Q: The target is thiosulfate sulfurtransferase from Campylobacter: MNIPNNHIVDIRRPSEWMEFGVLEGSKLITFENLNGKINPMFLPLIEQNFKKDDEIVLMCHTALRSKAAMKFLQEKGYSNVKDIKGGAYYFEKMGAKFMPYSGE

The starting nanobody, numbered sequentially rather than by an antibody scheme, is: QWQLVESGGGLVQAGGSLRLSCTASGFTFSKHIIGWYRQTAGNEREWVAFIISSGITYYADSVKGRFTISRDNAKNTVYLQMNSLKPEDTAVYYCAATFGDGYRLSWGQGTPVTVSS

In silico complex, binder last:
């Protein structure tokens, strides 16, 4: 599977970015905050970066979060949303380079 | 680096209007998501409205039809026109902008709004 990094949306939380690093060039857009609520910036940031028919590949540690985000975007009219089984592990197995993240 | 300055808060009677302004310095406003949050004592900040770089706007259900967000890129300013104000709109209003490549927020100092019955 050959996926450009700028098609990848990393929907993990900032604490996960800090602990495990980020895929360089991916979009860092948290889907679900620790309180279980959808990040209100999620949809605005998706719309700022992607058109409705653009390929969007969701990356997360859990299938539950990525499947929920996929359903959310499909309900908003995004027609080409994909979820990669294995999440970050898939990209590590394919030799992708994860970079440190130093957020606030 | 980035600075956001809110203004326009104050005391207003229910049913009245206020216009909040948020002016940015230190970056080009046109490529960022800009928005408004509000906070009452003892609660987390809650989202109110966003405007993205293309001009698409988003509103919380509690303010739809009453509040309008707009942007003047030449002035690096975002406005929140608040009409038909209710006592439950009483809060400190914070301007927020995306930071860097869009995944973090920078905040202003806040402007208090009080709506009396």
């Amino acid at each position: 599977m050959n996926i450009p990094n700028n098609h990848i949306v990393d929907i993990r939380r900032p604490s996960e970015w800090m602990e495990f690093g980020v895929l360089e060039g991916s979009k860092l857009i948290t889907f679900e905050n620790l309180n279980g609520k959808i990040n209100p910036m999620f949809l605005p940031l998706i719309e700022q970066n992607f058109k409705k028919d653009d390929e969007i590949v969701l990356m997360c540690h859990t299938a539950l979060r990525s499947k929920a985000a996929m359903k959310f975007l499909q309900e908003k009219g995004y027609s080409n949303v994909k979820d990669i089984k294995g999440g970050a592990y898939y990209f590590e197995k394919m030799g992708a380079k994860f970079m440190p993240y130093s957020g606030e | 680096q980035w600075q956001l300055v809110e203004s326009g808060g104050g005391l207003v009677q229910a049913g009245g209007s206020l216009r909040l302004s948020c002016t940015a310095s230190g970056f080009t406003f046109s490529k960022h998501i800009i928005g408004w949050y509000r906070q009452t004592a003892g609660n987390e900040r809650e989202w109110v409205a966003f405007i993205i770089s293309s001009g698409i706007t988003y509103y919380a259900d509690s303010v739809k039809g009453r509040f309008t967000i707009s942007r003047d890129n030449a002035k690096n300013t975002v406005y929140l026109q608040m009409n038909s104000l209710k006592p439950e709109d009483t809060a400190v209003y914070y301007c927020a902008a995306t930071f860097g490549d869009g995944y973090r927020l920078s905040w202003g100092q806040g402007t208090p709004v009080t709506v009396s019955s």

Where do they meet?

A: Mainly along target residues Pro40 to Gln48, a largely helical stretch. The binder's Ile33 in CDR1, Trp47 in the framework, and Phe50, Ile52 and Tyr58 in CDR2 rest against it. Binder Ser53 and Tyr58 hydrogen-bond to target Gln48 and Glu47, respectively. All structures and changes in binding here are predictions, not measurements.

Q: What does Asp101Arg in CDR3 do?

A: It is predicted to strengthen binding greatly and becomes the baseline, the design that further replacements build on. The aspartate has no stable partner, whereas arginine hydrogen-bonds to target Ser26 and the backbones of Leu23 and Ser26, and lies against Leu28. Its length and hydrogen-bond donors probably suit this loop. The binder also shifts, bringing its Tyr103 to target Leu45 and Asn49.

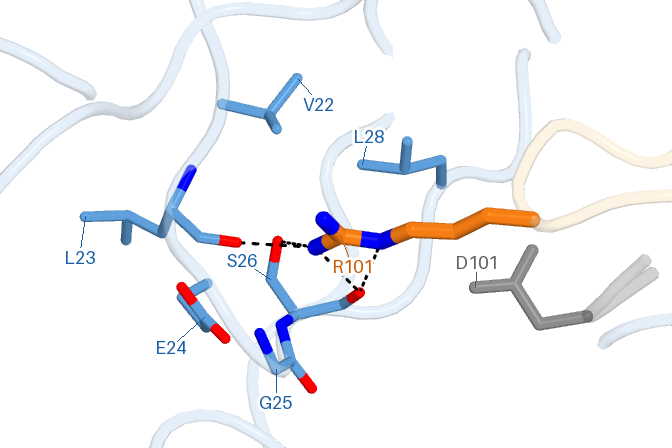
Asp101Arg, with the old side chain gray, the new one orange, and target residues including Leu23, Ser26 and Leu28 blue. Throughout, dashed lines are the polar contacts of just the one model drawn; the discussion ignores those that don't recur across predictions.

Q: What about Ile33Leu/Ile56Arg/Arg104Thr?

A: Predicted binding is stronger, and all three enter the baseline. Leu33 contacts target Met41 and Leu45, where isoleucine meets Pro44, Leu45 and Gln48. Arg56 turns a glancing contact with target Glu47 into a salt bridge, though near the target's positive Lys52. Thr104 gives up a hydrogen bond to the backbone of target Gly103. This trial cannot apportion the credit.

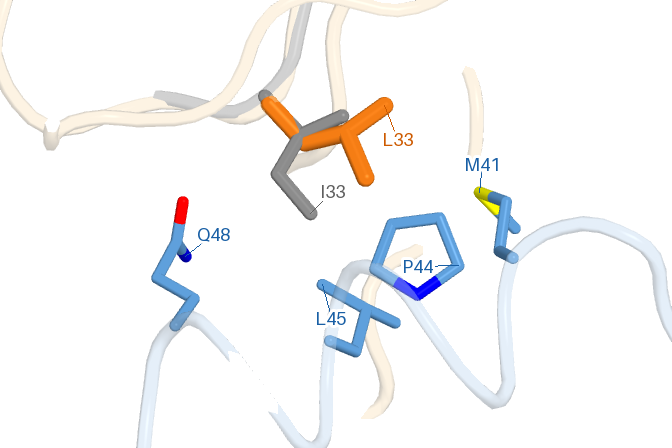
Ile33Leu beside target Met41, Pro44, Leu45 and Gln48.

Q: And Leu33Val?

A: The calculation strongly disfavors it. Valine still meets target Met41 and Leu45, although binder Ser53 stops nestling against target Gln48. The shorter, beta-branched side chain may fill this patch less well, but the contacts hardly explain so large a drop.

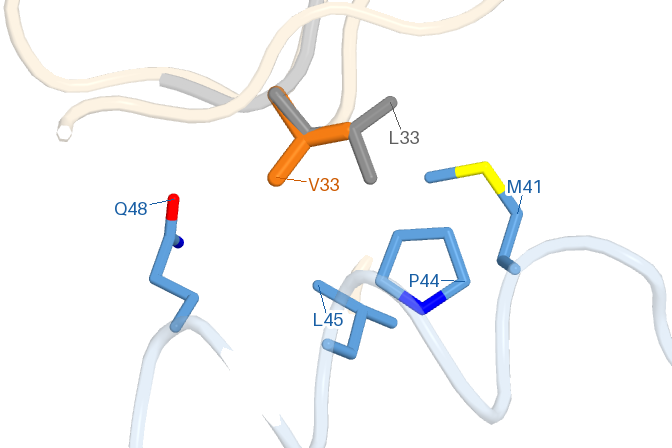
Leu33Val near target Met41 and Leu45.

Q: How does Leu33Trp/Gly102Phe fare?

A: It is predicted to bind far more weakly, with no reliable placement on the target. In the baseline, Leu33 sits against target Met41 and Leu45, while Gly102 grazes target Trp17, Leu28 and Tyr101. Either site may lack room for a large ring.

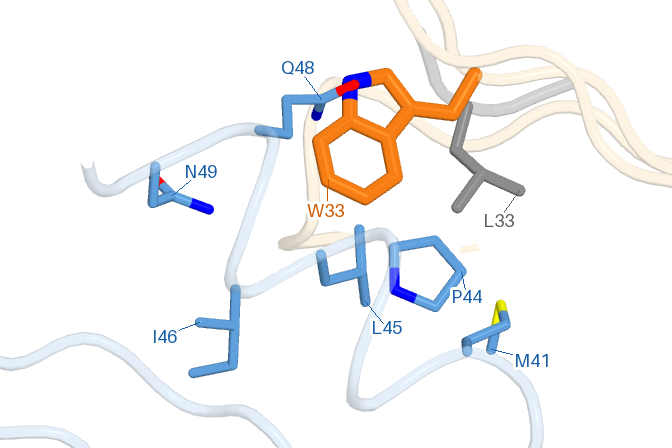
Leu33Trp overlaid on the baseline pose, near target Met41 and Leu45.

Q: What happens with Phe50Tyr/Ile52Leu/Tyr103Ile?

A: Predicted binding is much weaker, and the pose is uncertain. Isoleucine cannot make Tyr103's hydrogen bond to target Asn49. Tyr50 adds a hydroxyl where phenylalanine meets the target's nonpolar Pro40 and Met41, and Leu52 reshapes a side chain facing target Pro44, Glu47 and Gln48. Any of these could contribute.

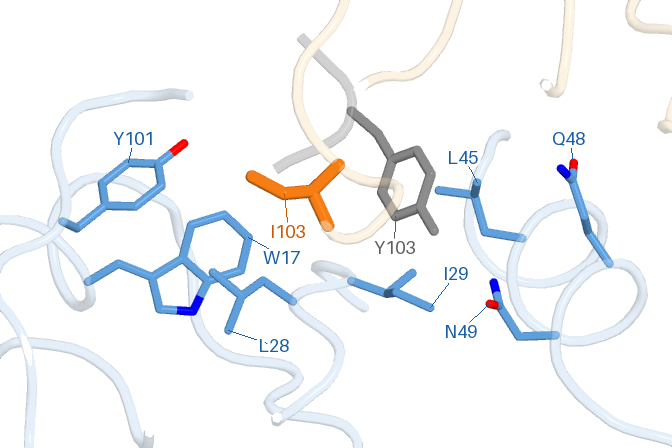
Tyr103Ile with target Ile29, Leu45 and Asn49.

Q: And Tyr58Asn?

A: This replacement is predicted to diminish binding sharply. Tyrosine leans on target Pro44 and hydrogen-bonds to Glu47, which asparagine scarcely reaches. The pose shifts and binder Leu33 loses target Met41, suggesting that the ring helps seat its neighbors.

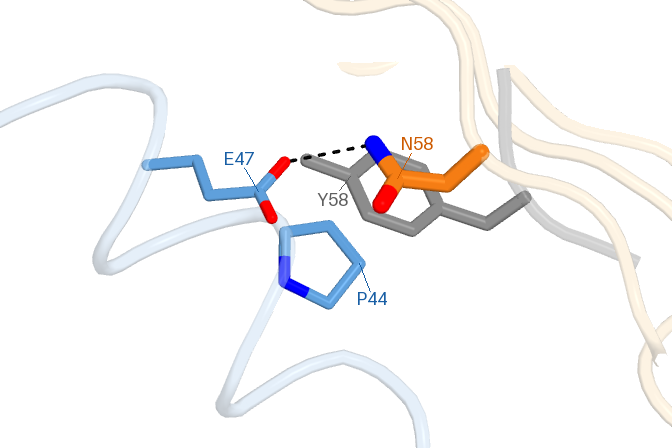
Tyr58Asn beside target Pro44 and Glu47.

Q: What comes of Ile52Tyr/Arg56Lys/Arg101Asn?

A: It is heavily disfavored by the calculation, and no dependable pose emerges. Asn101 is probably too short for arginine's bonds to target Leu23 and Ser26, and Tyr52 may crowd the helix. Lys56 keeps the positive charge, but its own effect is unresolved.

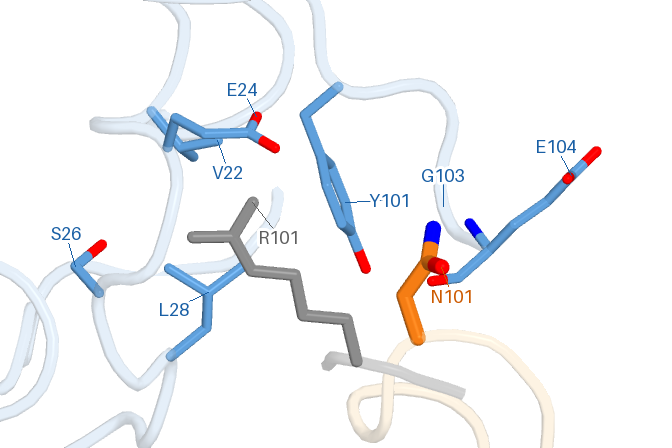
Arg101Asn overlaid on the baseline pose, near target Ser26 and Leu28.

Q: How about Phe50Ile/Arg101Trp?

A: The pair is predicted to weaken binding. Ile50 keeps target Met41 but trades Pro40 for Pro44. Trp101 spreads across target Val22, Leu23, Glu24 and Leu28, yet of arginine's hydrogen bonds it retains only that to the Ser26 backbone. The added packing may not repay the losses.

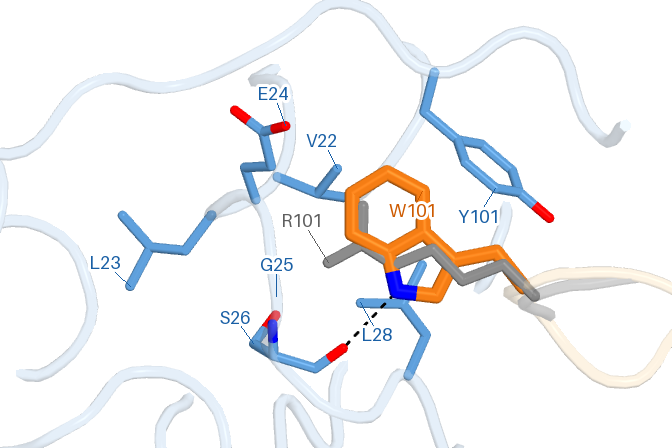
Arg101Trp along target Val22 to Ser26 and Leu28.

Q: What does Ile34Met/Arg56Thr do?

A: Predicted binding is about the same, so the baseline stands. Neither residue at binder position 34 steadily touches the target. Thr56 forfeits the salt bridge to target Glu47, while binder Tyr58 gains target Leu43. The bridge may be dispensable, or the other changes may offset its loss.

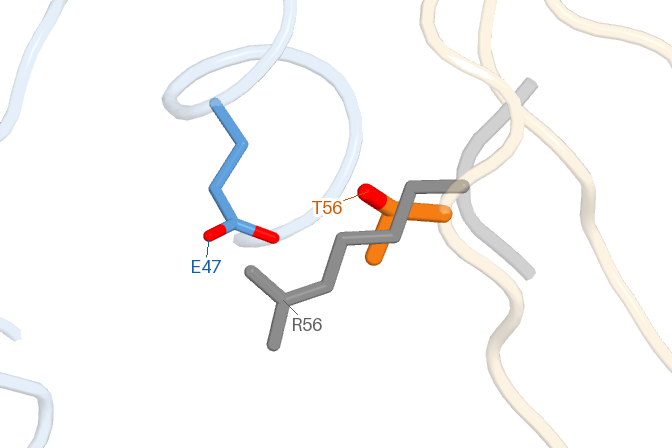
Arg56Thr beside target Glu47.

Q: And Phe50Met?

A: This variant is predicted to bind more weakly. Methionine keeps target Pro40 and Met41 and even adds Pro44, so lost partners are not the explanation. A rigid, flat ring may simply fit here better than a flexible chain.

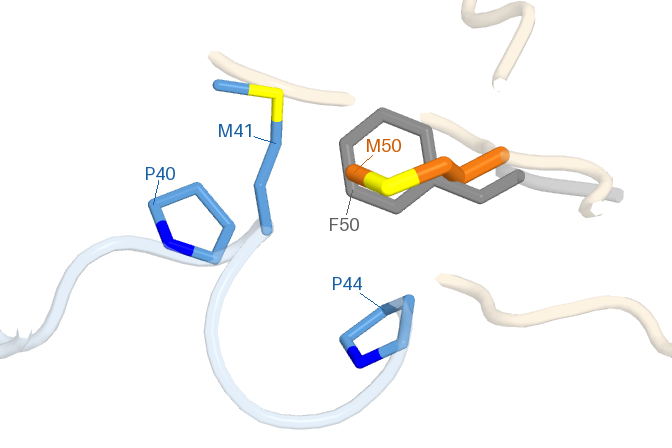
Phe50Met with target Pro40, Met41 and Pro44.

Q: What about Ser53Asn/Tyr58Leu?

A: Predicted binding is far weaker, and the binder cannot be placed with confidence. Leu58 lacks the hydroxyl that bonds to target Glu47, and Asn53 adds bulk where serine sits close to target Gln48. Either could be responsible.

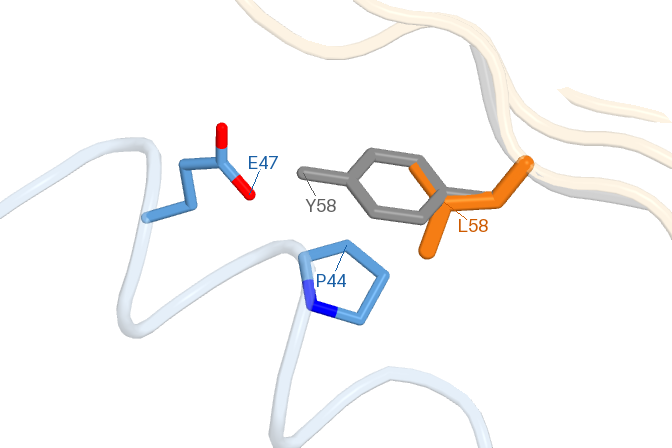
Tyr58Leu overlaid on the baseline pose, near target Pro44 and Glu47.

Q: How does Gly100Tyr/Arg101Leu/Gly102Trp fare?

A: It is predicted to diminish binding greatly, leaving no trustworthy pose. Leucine's side chain cannot replace arginine's hydrogen bonds to the target loop. Both glycines only skim the target, but their small size and flexibility may let CDR3 take the shape it needs.

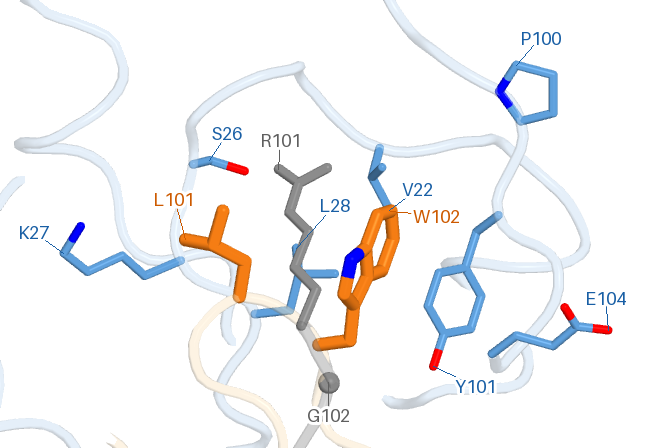
Arg101Leu/Gly102Trp near target Ser26, Leu28 and Tyr101.

Q: And His32Arg/Thr104Arg?

A: This trial is favored by the calculation and becomes the baseline. Threonine hardly reaches target Gly103, whereas the restored Arg104 hydrogen-bonds to its backbone. Arg32, like histidine, only brushes target Gln48. The recovered bond is a plausible cause, though neither replacement is tested alone.

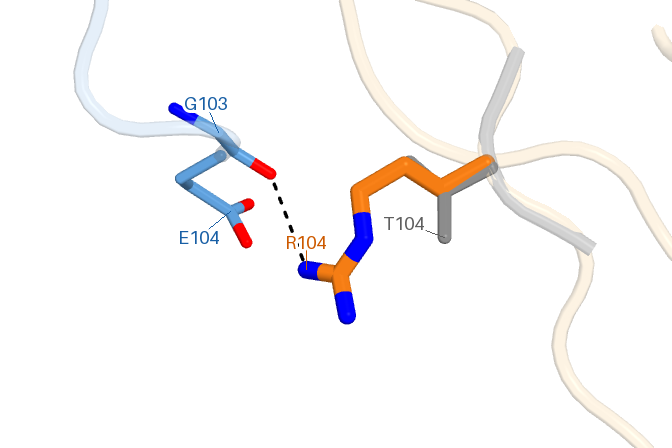
Thr104Arg beside target Gly103 and Glu104.

Q: What happens with Phe50Met/Ser53Arg/Arg101Ser?

A: It is predicted to bind much more weakly, and its placement is unclear. Met50 is already disfavored alone. In addition, Arg53 may crowd target Gln48, and Ser101 probably cannot span the gap to target Leu23 and Ser26.

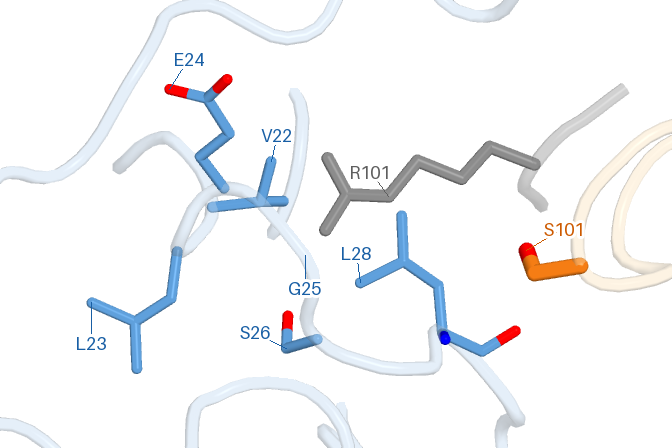
Arg101Ser overlaid on the baseline pose, near target Leu23, Ser26 and Leu28.

Q: How about Ser53Phe/Gly100Ser?

A: The calculation disfavors it. Phe53 loses serine's packing and backbone hydrogen bond with target Gln48. Ser100 makes only faint contact with target Gly103 and Glu104, and binder Arg104 loses its bond to that Gly103. Both lost bonds may matter.

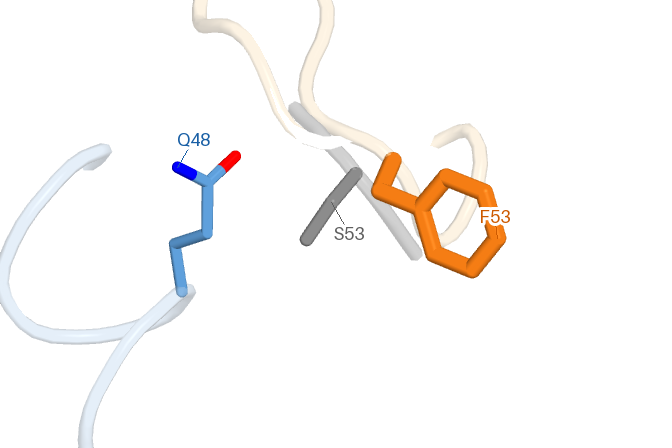
Ser53Phe beside target Gln48.

Q: What does Leu33His/Arg56Asn do?

A: It is predicted to weaken binding severely. The more polar His33 keeps target Leu45 but loses Met41, and Asn56 lets go of target Glu47. Binder Ile52 also parts from target Pro44 and Glu47. A new hydrogen bond from binder Glu44 to target Asn35 apparently cannot compensate.

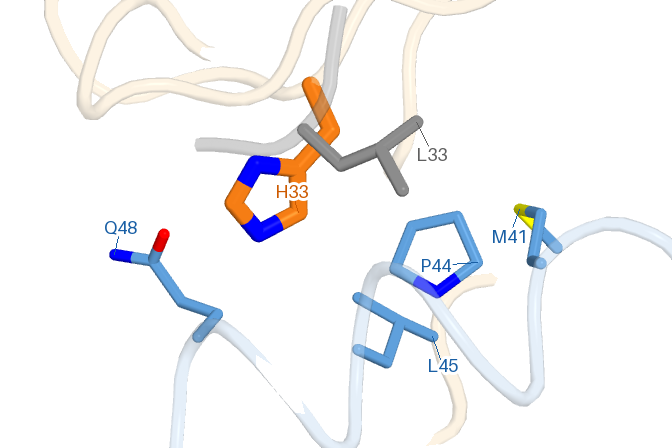
Leu33His near target Met41 and Leu45.

Q: And Leu33Ile/Arg56Lys/Arg104Gly?

A: Predicted binding is far weaker. Ile33 holds target Leu45 but exchanges Met41 for Pro44, and Gly104 drops the bond to target Gly103. Lys56 preserves the salt bridge with target Glu47, so the other two replacements seem likelier causes.

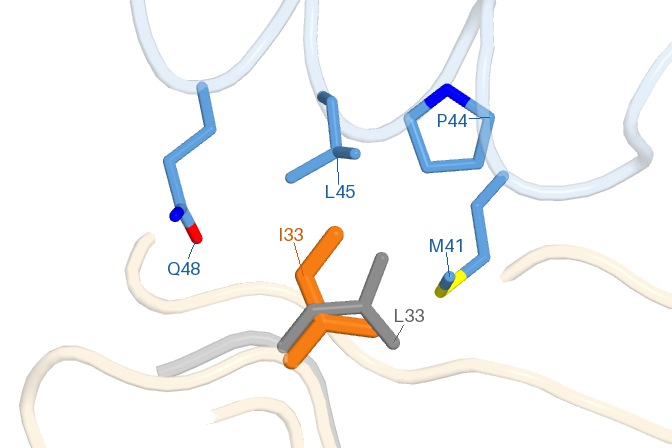
Leu33Ile with target Met41, Pro44 and Leu45.

Q: Which design comes out best overall?

A: The one carrying His32Arg/Ile33Leu/Ile56Arg/Asp101Arg, with position 104 back at its original arginine. It is predicted to bind far more tightly than the start, through a confidently modelled interface.

Its sequence is: QWQLVESGGGLVQAGGSLRLSCTASGFTFSKRLIGWYRQTAGNEREWVAFIISSGRTYYADSVKGRFTISRDNAKNTVYLQMNSLKPEDTAVYYCAATFGRGYRLSWGQGTPVTVSS

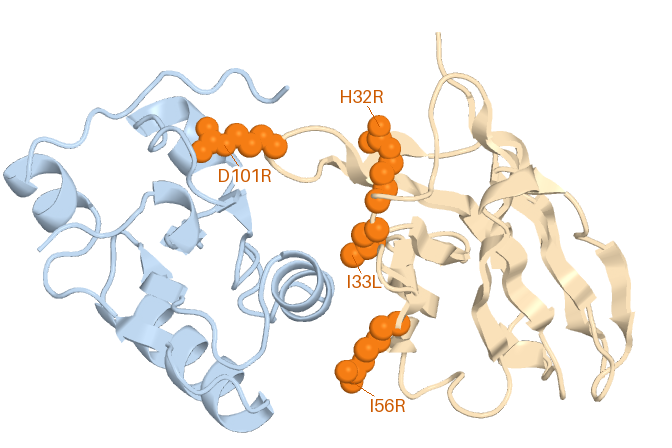
The final complex, with the target pale blue, the binder pale orange and side chains that differ from the start as orange spheres.

Q: What does this target want from a binder?

A: The predictions favor a well-fitted nonpolar core: binder Leu33, Trp47, Phe50, Ile52 and Leu105 over target Pro40, Met41, Pro44 and Leu45. Shape seems to count, since leucine outdoes valine at 33 and phenylalanine outdoes methionine at 50.

Around that core they favor hydrogen bonds, from a small Ser53 to target Gln48 and from the aromatic Tyr58 and Tyr103 to target Glu47 and Asn49. Long donors suit the target's loops, most clearly binder Arg101 at target Leu23 and Ser26, and probably Arg104 at target Gly103. The salt bridge from binder Arg56 looks less essential.

The predictions argue against shortening binder residues 33 or 58 and, on the evidence of combined replacements only, against giving up Arg101 or putting bulky side chains at 33, 53, 100 or 102.